Designing a nanobody against sporulation protein YqfC

The target is YqfC, a sporulation protein from Halobacillus, and the sequence used here may be just one domain of it. The site lies mostly on beta strands with adjoining loops, mixing hydrophobic side chains with polar and charged ones.

Target sequence: MSKWQNQLRNWVSQYFDLPADVMLDLPRITTIGSLHAYVENCTGLLHFSDQEVRIQYRRGELSIKGKDLRIKMMLKEELLLEGELQSIDFKELKEGGVE

Starting nanobody: QVQLVESGGGLVQAGDSLRLSCAASGRTSSSYTYGWFRQALGKEREFVAVIFWSGGGTYYTDSVKGRFTISRDNAKNTVYLQMNSLKPEDTAVYYCARSSGGTGLLLGYDDDYDYWGQGTQVTVSS

The predicted pose of the binder on its target:
């Protein structure tokens, strides 16, 4: 992780009082009402439109649906989403990916 | 075996517009995420814009928001960067890059891109 990314992460943790151990394996979503979602510990962006953002994390997929969705800030493992948020769905990936 | 060729660079004055093109040779696919990066003399290469393969969403570095627009024409296998209201600080070599598909936050870390073009120079005077 780059030096300036670590500085930003530390600033966000101090401002939002985030537990450090959650940042390793699980997605963390911090919302301000239905207007903002700050997503941490993501490993990928699978889909991005103004109505749906699908985000990969280590153990699954996170789907955020809404209106006028836009990404305000995006880093390697974090993003800040703005818009009218309507739903947040977690889908845990089955081990091995086979039925 | 994929080659990315940028074109459209040149010397312009502040306030002018340019459109950069990135033509991809090889297999055509809408499954690829494309990014534009730039490198000014004596500086590290920096992220400019990305267009995602799924959903067509775009993201821009703060210094170009509202002035630059990334787009693509899948039929022509070409990605564009429309640059309006150019400033001298936009002077750089601009690179097109491609990732193999929808994993990773392809946001400004050139490690996430598999293929790079040779670059096109954009120079914005006074």
């Amino acid at each position: 992780m780059s030096k300036w990314q670590n500085q930003l992460r530390n600033w966000v943790s101090q401002y939002f009082d985030l537990p450090a151990d959650v940042m390793l394996d699980l997605p963390r979503i911090t919302t301000i009402g239905s207007l903002h979602a700050y997503v941490e510990n993501c490993t990928g962006l699978l889909h991005f439109s103004d109505q749906e953002v699908r985000i990969q994390y280590r153990r699954g997929e996170l789907s955020i649906k809404g209106k006028d969705l836009r990404i305000k800030m995006m880093l390697k493992e974090e993003l800040l989403l703005e818009g009218e948020l309507q739903s947040i769905d977690f889908k845990e990936l089955k081990e091995g990916g086979v039925e | 075996q994929v080659q990315l060729v940028e074109s459209g660079g040149g010397l312009v004055q502040a306030g002018d517009s340019l459109r950069l093109s990135c033509a991809a040779s090889g297999r055509t696919s809408s499954s690829y995420t494309y990014g534009w990066f730039r490198q000014a003399l004596g500086k590290e290469r920096e992220f400019v814009a990305v267009i995602f393969w799924s959903g067509g969403g775009t993201y821009y570095t703060d210094s170009v928001k509202g002035r630059f627009t990334i787009s693509r024409d899948n039929a022509k296998n070409t990605v564009y960067l429309q640059m309006n209201s150019l400033k001298p600080e936009d002077t750089a070599v601009y690179y097109c890059a491609r990732s193999s598909g929808g994993t990773g936050l392809l946001l400004g870390y050139d490690d996430d891109y598999d293929y790079w073009g040779q670059g096109t120079q954009v120079t914005v005077s006074s």

All structures and binding effects here come from computation, not measurement. Numbering is sequential along each chain, rather than following an antibody scheme.

The starting binder uses two loops. In CDR2, Phe52, Ser54, Gly57 and Tyr59 meet the target around Leu45, His47, Phe48, Ile71 and Met74. In CDR3, Gly104, Leu105, Leu107 and Tyr109 cover the target's Cys42 to Leu45 and Met74 to Glu77. Every swap is made in the binder, and each trial is compared with the best design so far, the current lead.

Trial 1 swaps Thr103 to Gly in CDR3, where the threonine only grazes the target's Gly44. Predicted affinity is essentially unchanged, and the swap is not kept. The glycine lies at the fringe of the target's Leu45 and Leu46, suggesting that this side chain contributes little.

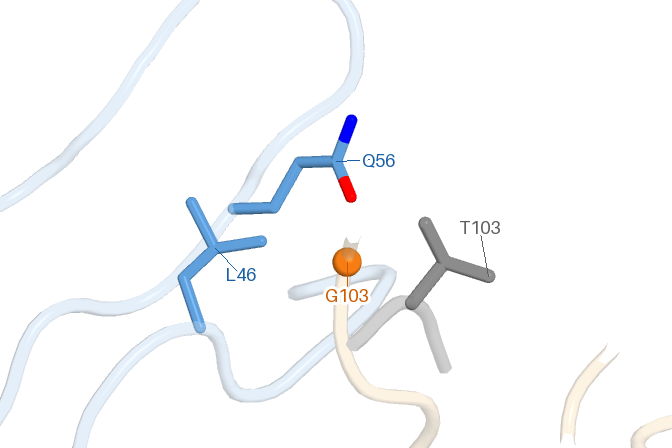
Thr103 to Gly near the target's Leu46 and Gln56, with the old side chain gray, the new one orange and target residues blue. Here and below, any dashes link polar atoms that lie close in one sampled model; the text follows the consensus of the predictions, so the two can differ.

Trial 2 pairs Thr58 to Ile with Leu105 to Ala. Thr58 brushes the target's Phe48, while Leu105 rests against its Cys42, Gly44, Leu45, Lys76 and Glu77. The pair is expected to reduce affinity and is dropped. No reliable binding geometry emerges. Shortening the leucine may leave a gap, although the isoleucine could share the blame.

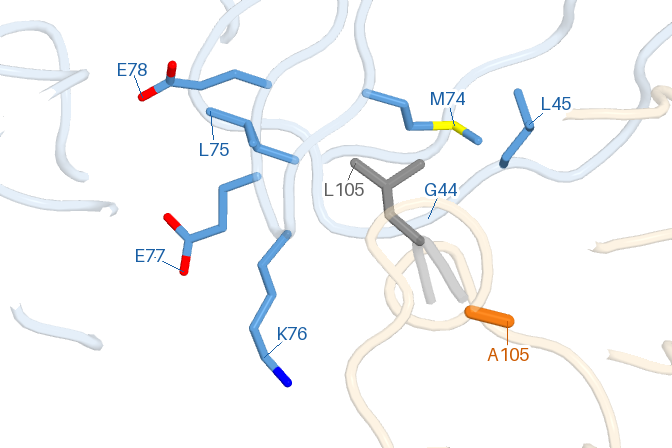
Leu105 to Ala, overlaid on the earlier pose, near the target's Gly44, Leu45 and Met74 to Glu78.

Trial 3 makes two CDR3 swaps, Leu106 to Trp and Asp112 to Glu. Leu106 has no steady partner, and Asp112 just reaches the target's Lys76. The modelled interface improves, and both swaps enter the current lead. Trp106 lies against the target's Cys42, Thr43, Gly44, Met74, Lys76 and Leu79, and hydrogen-bonds to the backbone of Thr43 and Lys76. Glu112 makes no lasting contact. The broad indole ring is the likelier source of the gain, though it is not tested alone.

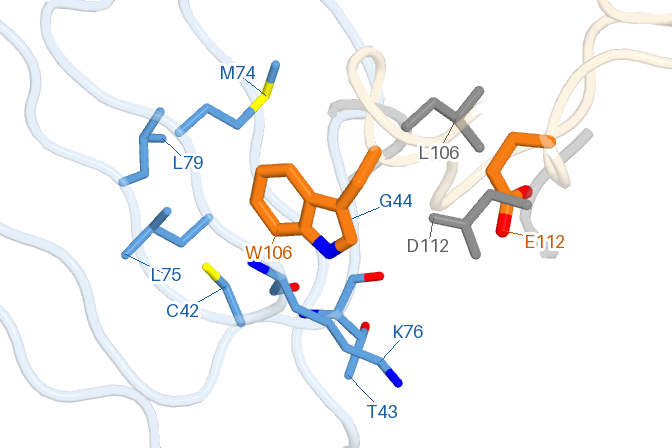
Leu106 to Trp and Asp112 to Glu, with the target's Cys42 to Gly44, Met74 to Lys76 and Leu79.

Trial 4 combines Thr58 to Arg, Tyr59 to Phe, Trp106 to Gln and Leu107 to Asp. Thr58 skims the target's Phe48, Tyr59 contacts its Ile71, Met73 and Met74, Trp106 holds the patch just described, and Leu107 touches its Leu45 and Met74. The predicted effect is strongly negative, so the current lead stands. The variant cannot be placed with confidence. Polar groups probably suit the hydrophobic sites of 106 and 107 poorly, but the four swaps cannot be separated.

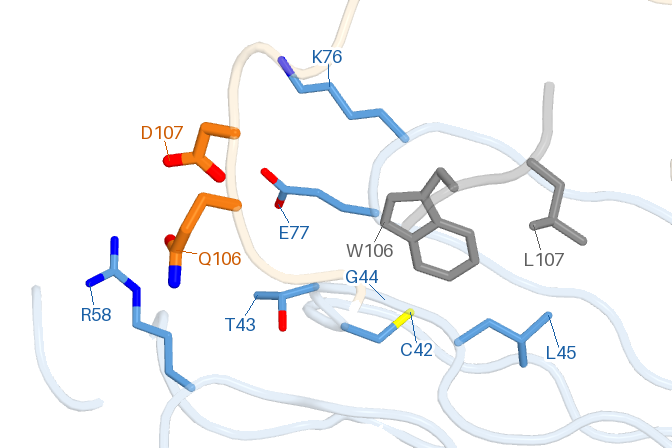
Trp106 to Gln and Leu107 to Asp, overlaid on the earlier pose, near the target's Cys42 to Leu45, Lys76 and Glu77.

Trial 5 tries Ser54 to Arg with Trp106 to Glu. The serine hydrogen-bonds to the target's His47 and the backbone of Phe48, and the tryptophan spans its Thr43 and Lys76 region. Affinity is expected to fall sharply, and neither swap stays. With the binding mode uncertain, two explanations are plausible: glutamate cannot replace the ring's surface, and the new arginine may be repelled by the target's own Arg54.

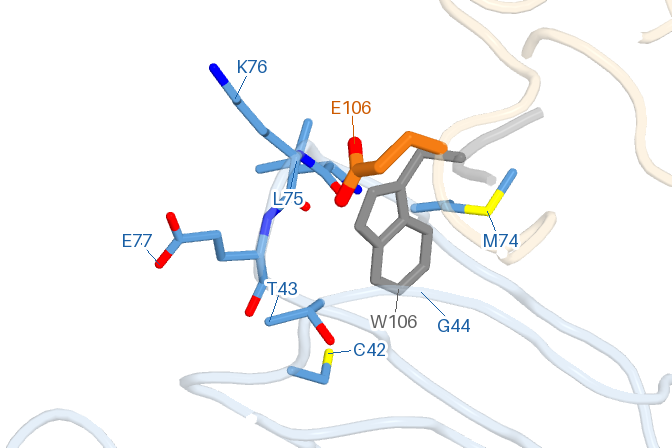
Trp106 to Glu, overlaid on the earlier pose, among the target's Cys42 to Gly44 and Met74 to Glu77.

Trial 6 changes Ser54 to Asp and Gly108 to Pro. Ser54 again starts beside the target's His47 and Phe48, while Gly108 hardly reaches its Met74. This pair is expected to enhance affinity and is carried forward. Asp54 keeps the hydrogen bond to His47 and adds a salt bridge to the target's Arg54, and Pro108 settles against Met74. Backbone pairing with Phe48 passes from binder residues 54 and 57 to Thr58, Tyr59 trades Met74 for Phe48, and Gly104 gains a hydrogen bond to the target's Gln56. Charge matching and a stiffer CDR3 may both help.

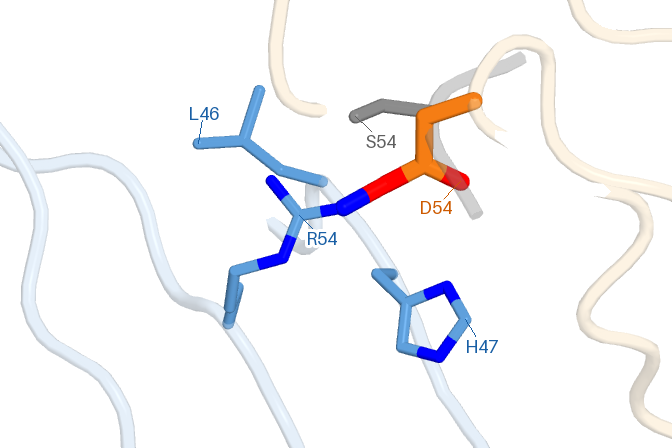
Ser54 to Asp, with the old binder overlaid on the new pose, beside the target's Leu46, His47 and Arg54.

Trial 7 swaps Gly57 to Asp in CDR2, where the glycine lightly touches the target's His47 and Phe48. The modelled interface deteriorates greatly, and glycine is retained. Asp57 does hydrogen-bond to His47 and contact Phe48, but the binder's Asp54 loses its packing against His47 and Thr58 loses its backbone bond to Phe48. The added side chain seems to disturb its neighbours, so a new contact can cost more than it brings.

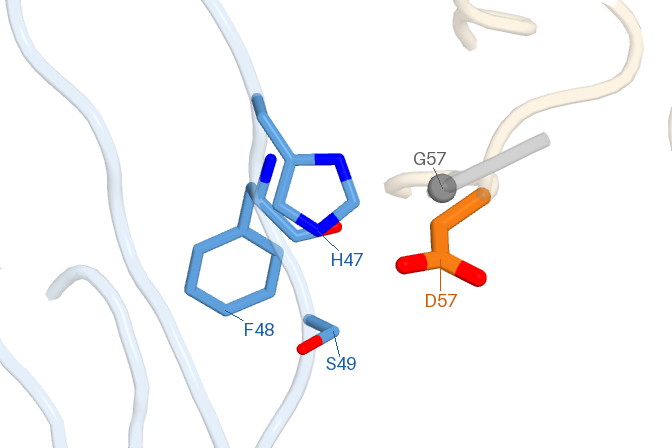
Gly57 to Asp beside the target's His47, Phe48 and Ser49.

Trial 8 joins Phe52 to Gln with Trp106 to Arg. Phe52 lies along the target strand from Leu45 to Phe48, and Trp106 now extends to the target's Glu77. A large loss of affinity is predicted, and the pair is discarded. The model finds no dependable placement. Each loop gives up an aromatic ring, and flexible polar chains probably cannot cover the same surface.

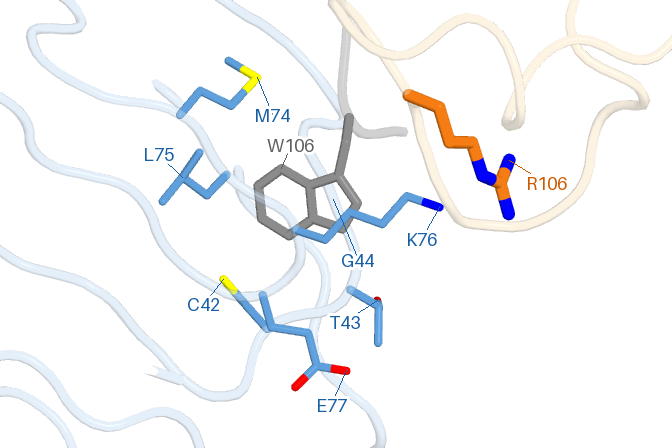
Trp106 to Arg, overlaid on the earlier pose, among the target's Cys42 to Gly44 and Met74 to Glu77.

Trial 9 replaces two tyrosines, Tyr59 to Val and Tyr109 to Ser. The first leans on the target's Phe48 and Ile71, the second on its Leu75 and Lys76. The predicted effect is heavily negative, leaving the current lead in place. The new contacts are unresolved, but these short side chains likely fall short of surfaces the rings could reach.

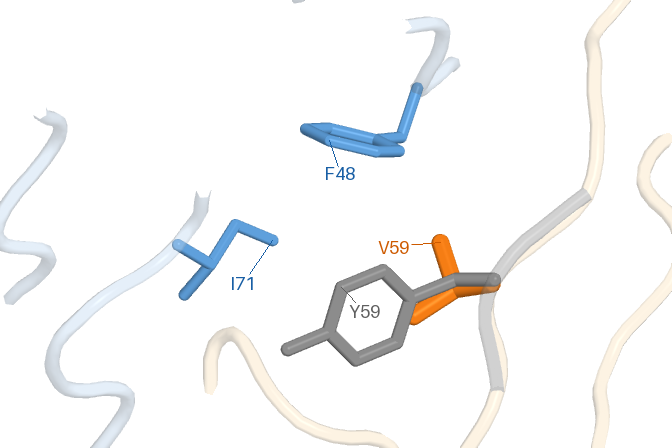
Tyr59 to Val, overlaid on the earlier pose, with the target's Phe48 and Ile71.

Trial 10 tests Thr103 to Phe and Leu107 to Val. Thr103 sits at the margin of the target's Leu45, Leu46 and Gln56, while Leu107 contacts its Leu45 and Met74. These swaps are expected to reduce affinity severely and are set aside. No clear complex is obtained. Phenylalanine may crowd the loop, or valine's branching next to the backbone may fit badly.

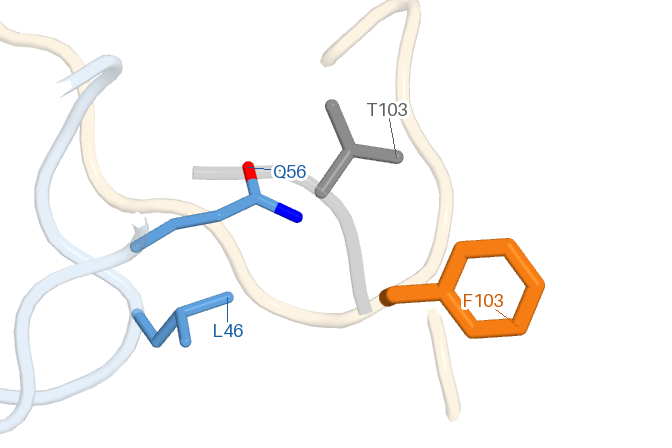
Thr103 to Phe, overlaid on the earlier pose, near the target's Leu46 and Gln56.

Trial 11 makes Asp111 to Tyr and Glu112 to Tyr. In the current lead, both acids form salt bridges with the target's Lys76. The modelled interface deteriorates badly, so the acids stay. Although the variant's geometry is uncertain, neutral tyrosines cannot form salt bridges, and that loss is a likely cause.

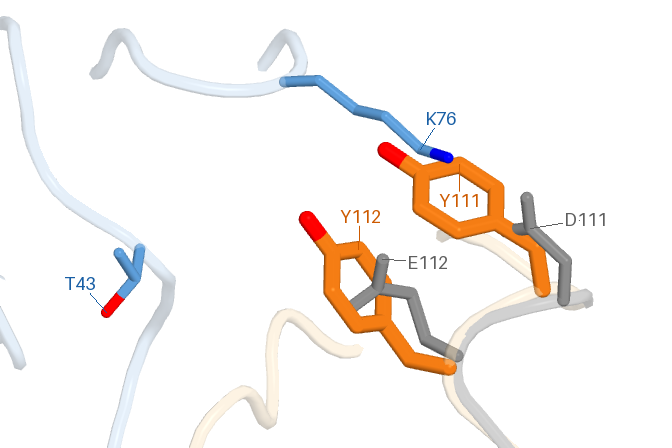
Asp111 to Tyr and Glu112 to Tyr, overlaid on the earlier pose, with the target's Thr43 and Lys76.

Trial 12 brings Phe52 to Ala and Trp106 to Met, at the rings covering the target's Leu45 to Phe48 and its patch around Thr43 and Met74. Predicted affinity drops steeply, and both are rejected. Again there is no trustworthy pose. Both replacements are nonpolar, which suggests that size and shape matter at one or both positions, beyond hydrophobicity.

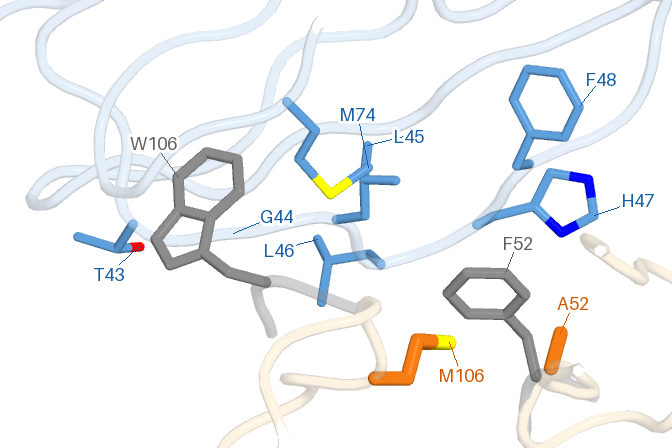
Phe52 to Ala and Trp106 to Met, overlaid on the earlier pose, with the target's Thr43 to Phe48 and Met74.

Trial 13 is a single swap, Leu105 to Ile. By now the leucine's only steady contact is a backbone hydrogen bond with the target's Leu45. The predicted effect is positive, and Ile105 joins the current lead. The same bond remains, so contacts do not explain the gain. Beta-branched residues favor extended backbones, which might steady this strand-like pairing.

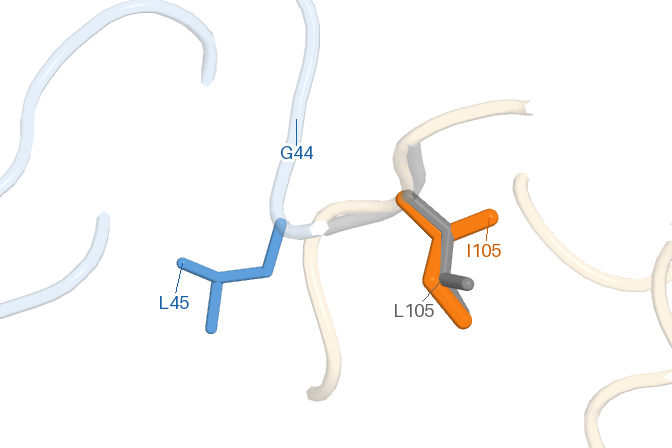
Leu105 to Ile beside the target's Gly44 and Leu45.

Trial 14 alters CDR3 with Gly102 to Lys, Gly104 to Arg, Tyr109 to His and Asp111 to Glu. Gly102 grazes the target's Leu46 and Gln56, Gly104 bonds to Gln56 through its backbone, Tyr109 meets Leu75 and Lys76, and Asp111 pairs with Lys76. The set is expected to reduce affinity drastically and is not adopted. Its placement is unreliable. Long cationic chains may not fit where the glycines were, though no single swap can be blamed.

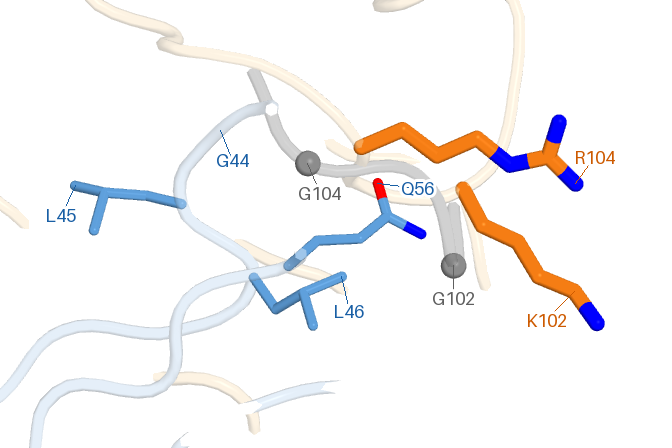
Gly102 to Lys and Gly104 to Arg, overlaid on the earlier pose, near the target's Gly44 to Leu46 and Gln56.

Trial 15 couples Tyr59 to Lys with Gly104 to Tyr. Tyr59 touches the target's Phe48 and Ile71 and hydrogen-bonds to the Ile71 backbone, while Gly104 bonds to its Gln56. The modelled interface is much poorer, and the current lead is unchanged. No convincing arrangement is found. Lysine would put a charge on a hydrophobic patch, and tyrosine may be too bulky at 104.

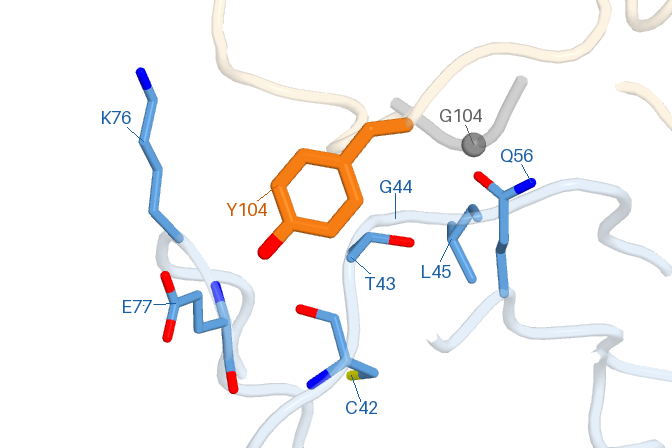
Gly104 to Tyr, overlaid on the earlier pose, with the target's Cys42 to Leu45, Gln56, Lys76 and Glu77.

Trial 16 revisits Thr103 to Gly, now with Leu107 to Pro. Thr103 remains marginal near the target's Leu45, Leu46 and Gln56, and Leu107 rests on its Leu45 and Met74. The modelled interface improves, and both swaps are kept. Pro107 preserves the leucine's partners, Gly103 stays peripheral, and the binder's Tyr59 regains Met74. Consecutive prolines at 107 and 108 may hold the loop in shape. The glycine alone made little difference earlier, which points toward the proline, although the background has since changed.

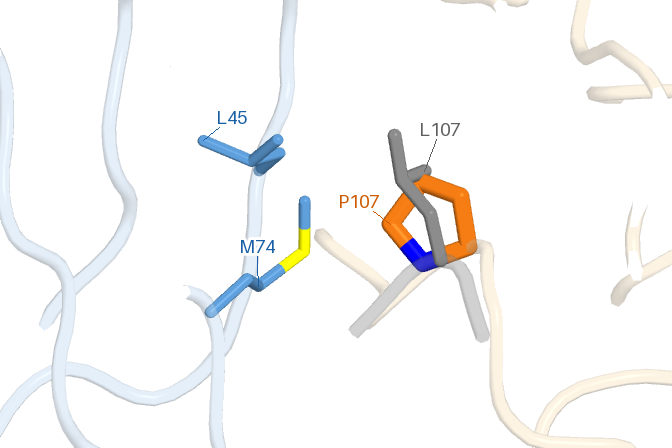
Leu107 to Pro against the target's Leu45 and Met74.

Trial 17 swaps Gly104 to Ile, at the residue whose backbone bonds to the target's Gln56. The predicted effect is large and negative, so glycine stays. Ile104 contacts the target's Gly44 and Gln56, but the hydrogen bond is gone. Together with the arginine and tyrosine variants, this suggests that bulk here prevents the backbone's close approach.

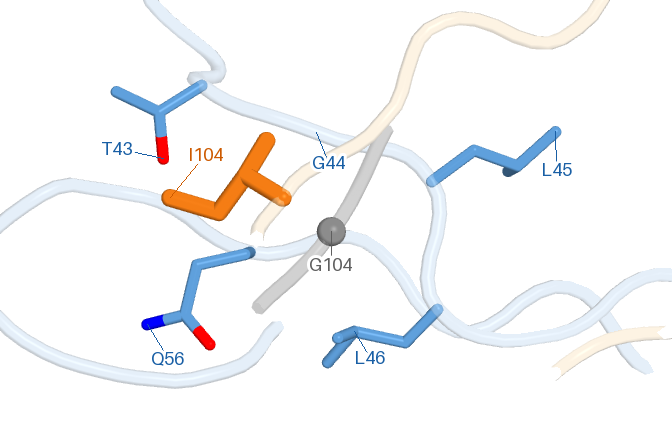
Gly104 to Ile among the target's Thr43 to Leu46 and Gln56.

Trial 18 combines Gly57 to Trp and Ile105 to Ala. Gly57 skirts the target's His47 and Phe48, and Ile105 pairs with the backbone of its Leu45. Expected affinity is far lower, and neither swap is taken up. The pose is too uncertain to read. Tryptophan may displace CDR2, as aspartate seemed to, while alanine may support the extended backbone less well.

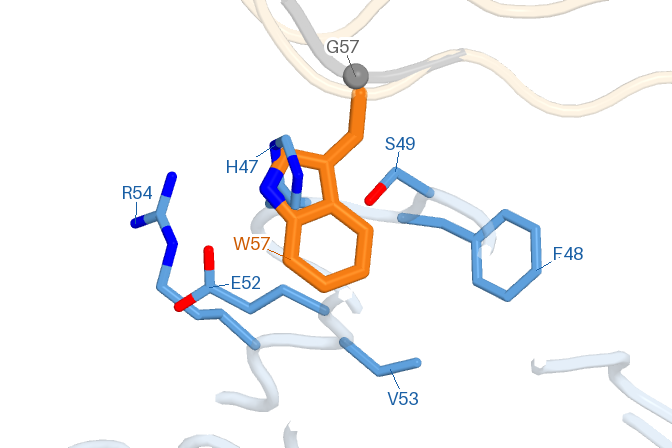
Gly57 to Trp, overlaid on the earlier pose, near the target's His47 to Ser49 and Glu52 to Arg54.

Trial 19 makes Thr33 to Ser in CDR1, Trp53 to Ser and Gly56 to Asp in CDR2, and Ser100 to Ala in CDR3. Thr33 and Ser100 have no steady partners, Trp53 brushes the target's Leu46, and Gly56 brushes its His47. The combination is expected to enhance affinity and becomes the current lead. Asp56 now lies against His47, to which the backbone of Gly57 gains a hydrogen bond, while the other new residues make no lasting contact. A closer fit around the histidine may explain the gain, but no swap is isolated.

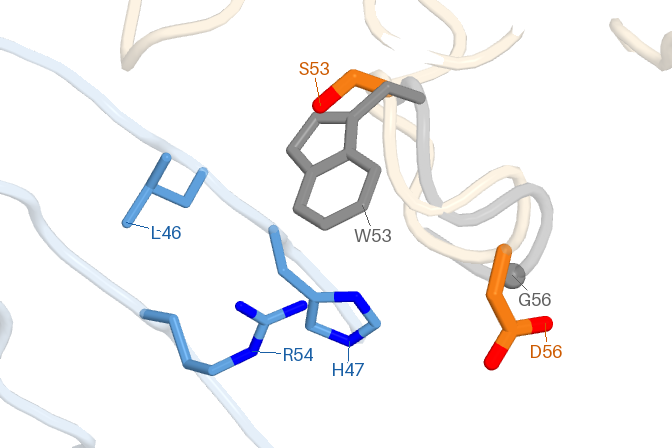
Gly56 to Asp and Trp53 to Ser, with the target's Leu46, His47 and Arg54.

This design is the best overall, with a confidently modelled interface and a far better predicted result than the start. It carries the new residues Ser33, Ser53, Asp54, Asp56, Ala100, Gly103, Ile105, Trp106, Pro107, Pro108 and Glu112.

Final nanobody: QVQLVESGGGLVQAGDSLRLSCAASGRTSSSYSYGWFRQALGKEREFVAVIFSDGDGTYYTDSVKGRFTISRDNAKNTVYLQMNSLKPEDTAVYYCARSAGGGGIWPPYDDEYDYWGQGTQVTVSS

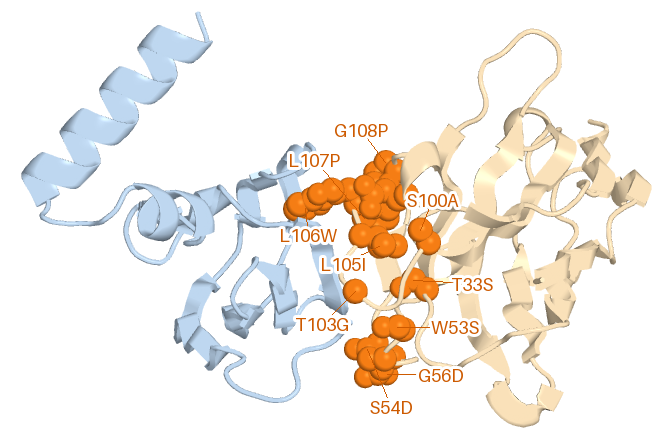
The whole final complex, with the target pale blue, the binder pale orange and side chains that differ from the start as orange spheres.

The predictions favor a binder with aromatic rings over the target's exposed strands: Phe52 along Leu45 to Phe48, Tyr59 on Phe48, Ile71 and Met74, Trp106 between the Thr43 and Lys76 segments, and Tyr109 on Leu75 and Lys76. They favor compact prolines at binder positions 107 and 108 against the target's Met74, and acids at 54 and 56 near its His47 and Arg54 and at 111 and 112 near its Lys76. Much of this evidence comes from combined swaps.

The single swaps favor isoleucine over leucine at 105, whose backbone pairs with the target's Leu45, and glycine at 57 and 104, where the binder's backbone comes close to the target. The changes to avoid, by these predictions, are adding bulk at those two glycines, shrinking the four contacting rings or replacing them with polar chains, and removing the negative charge that faces the target's Arg54 and Lys76.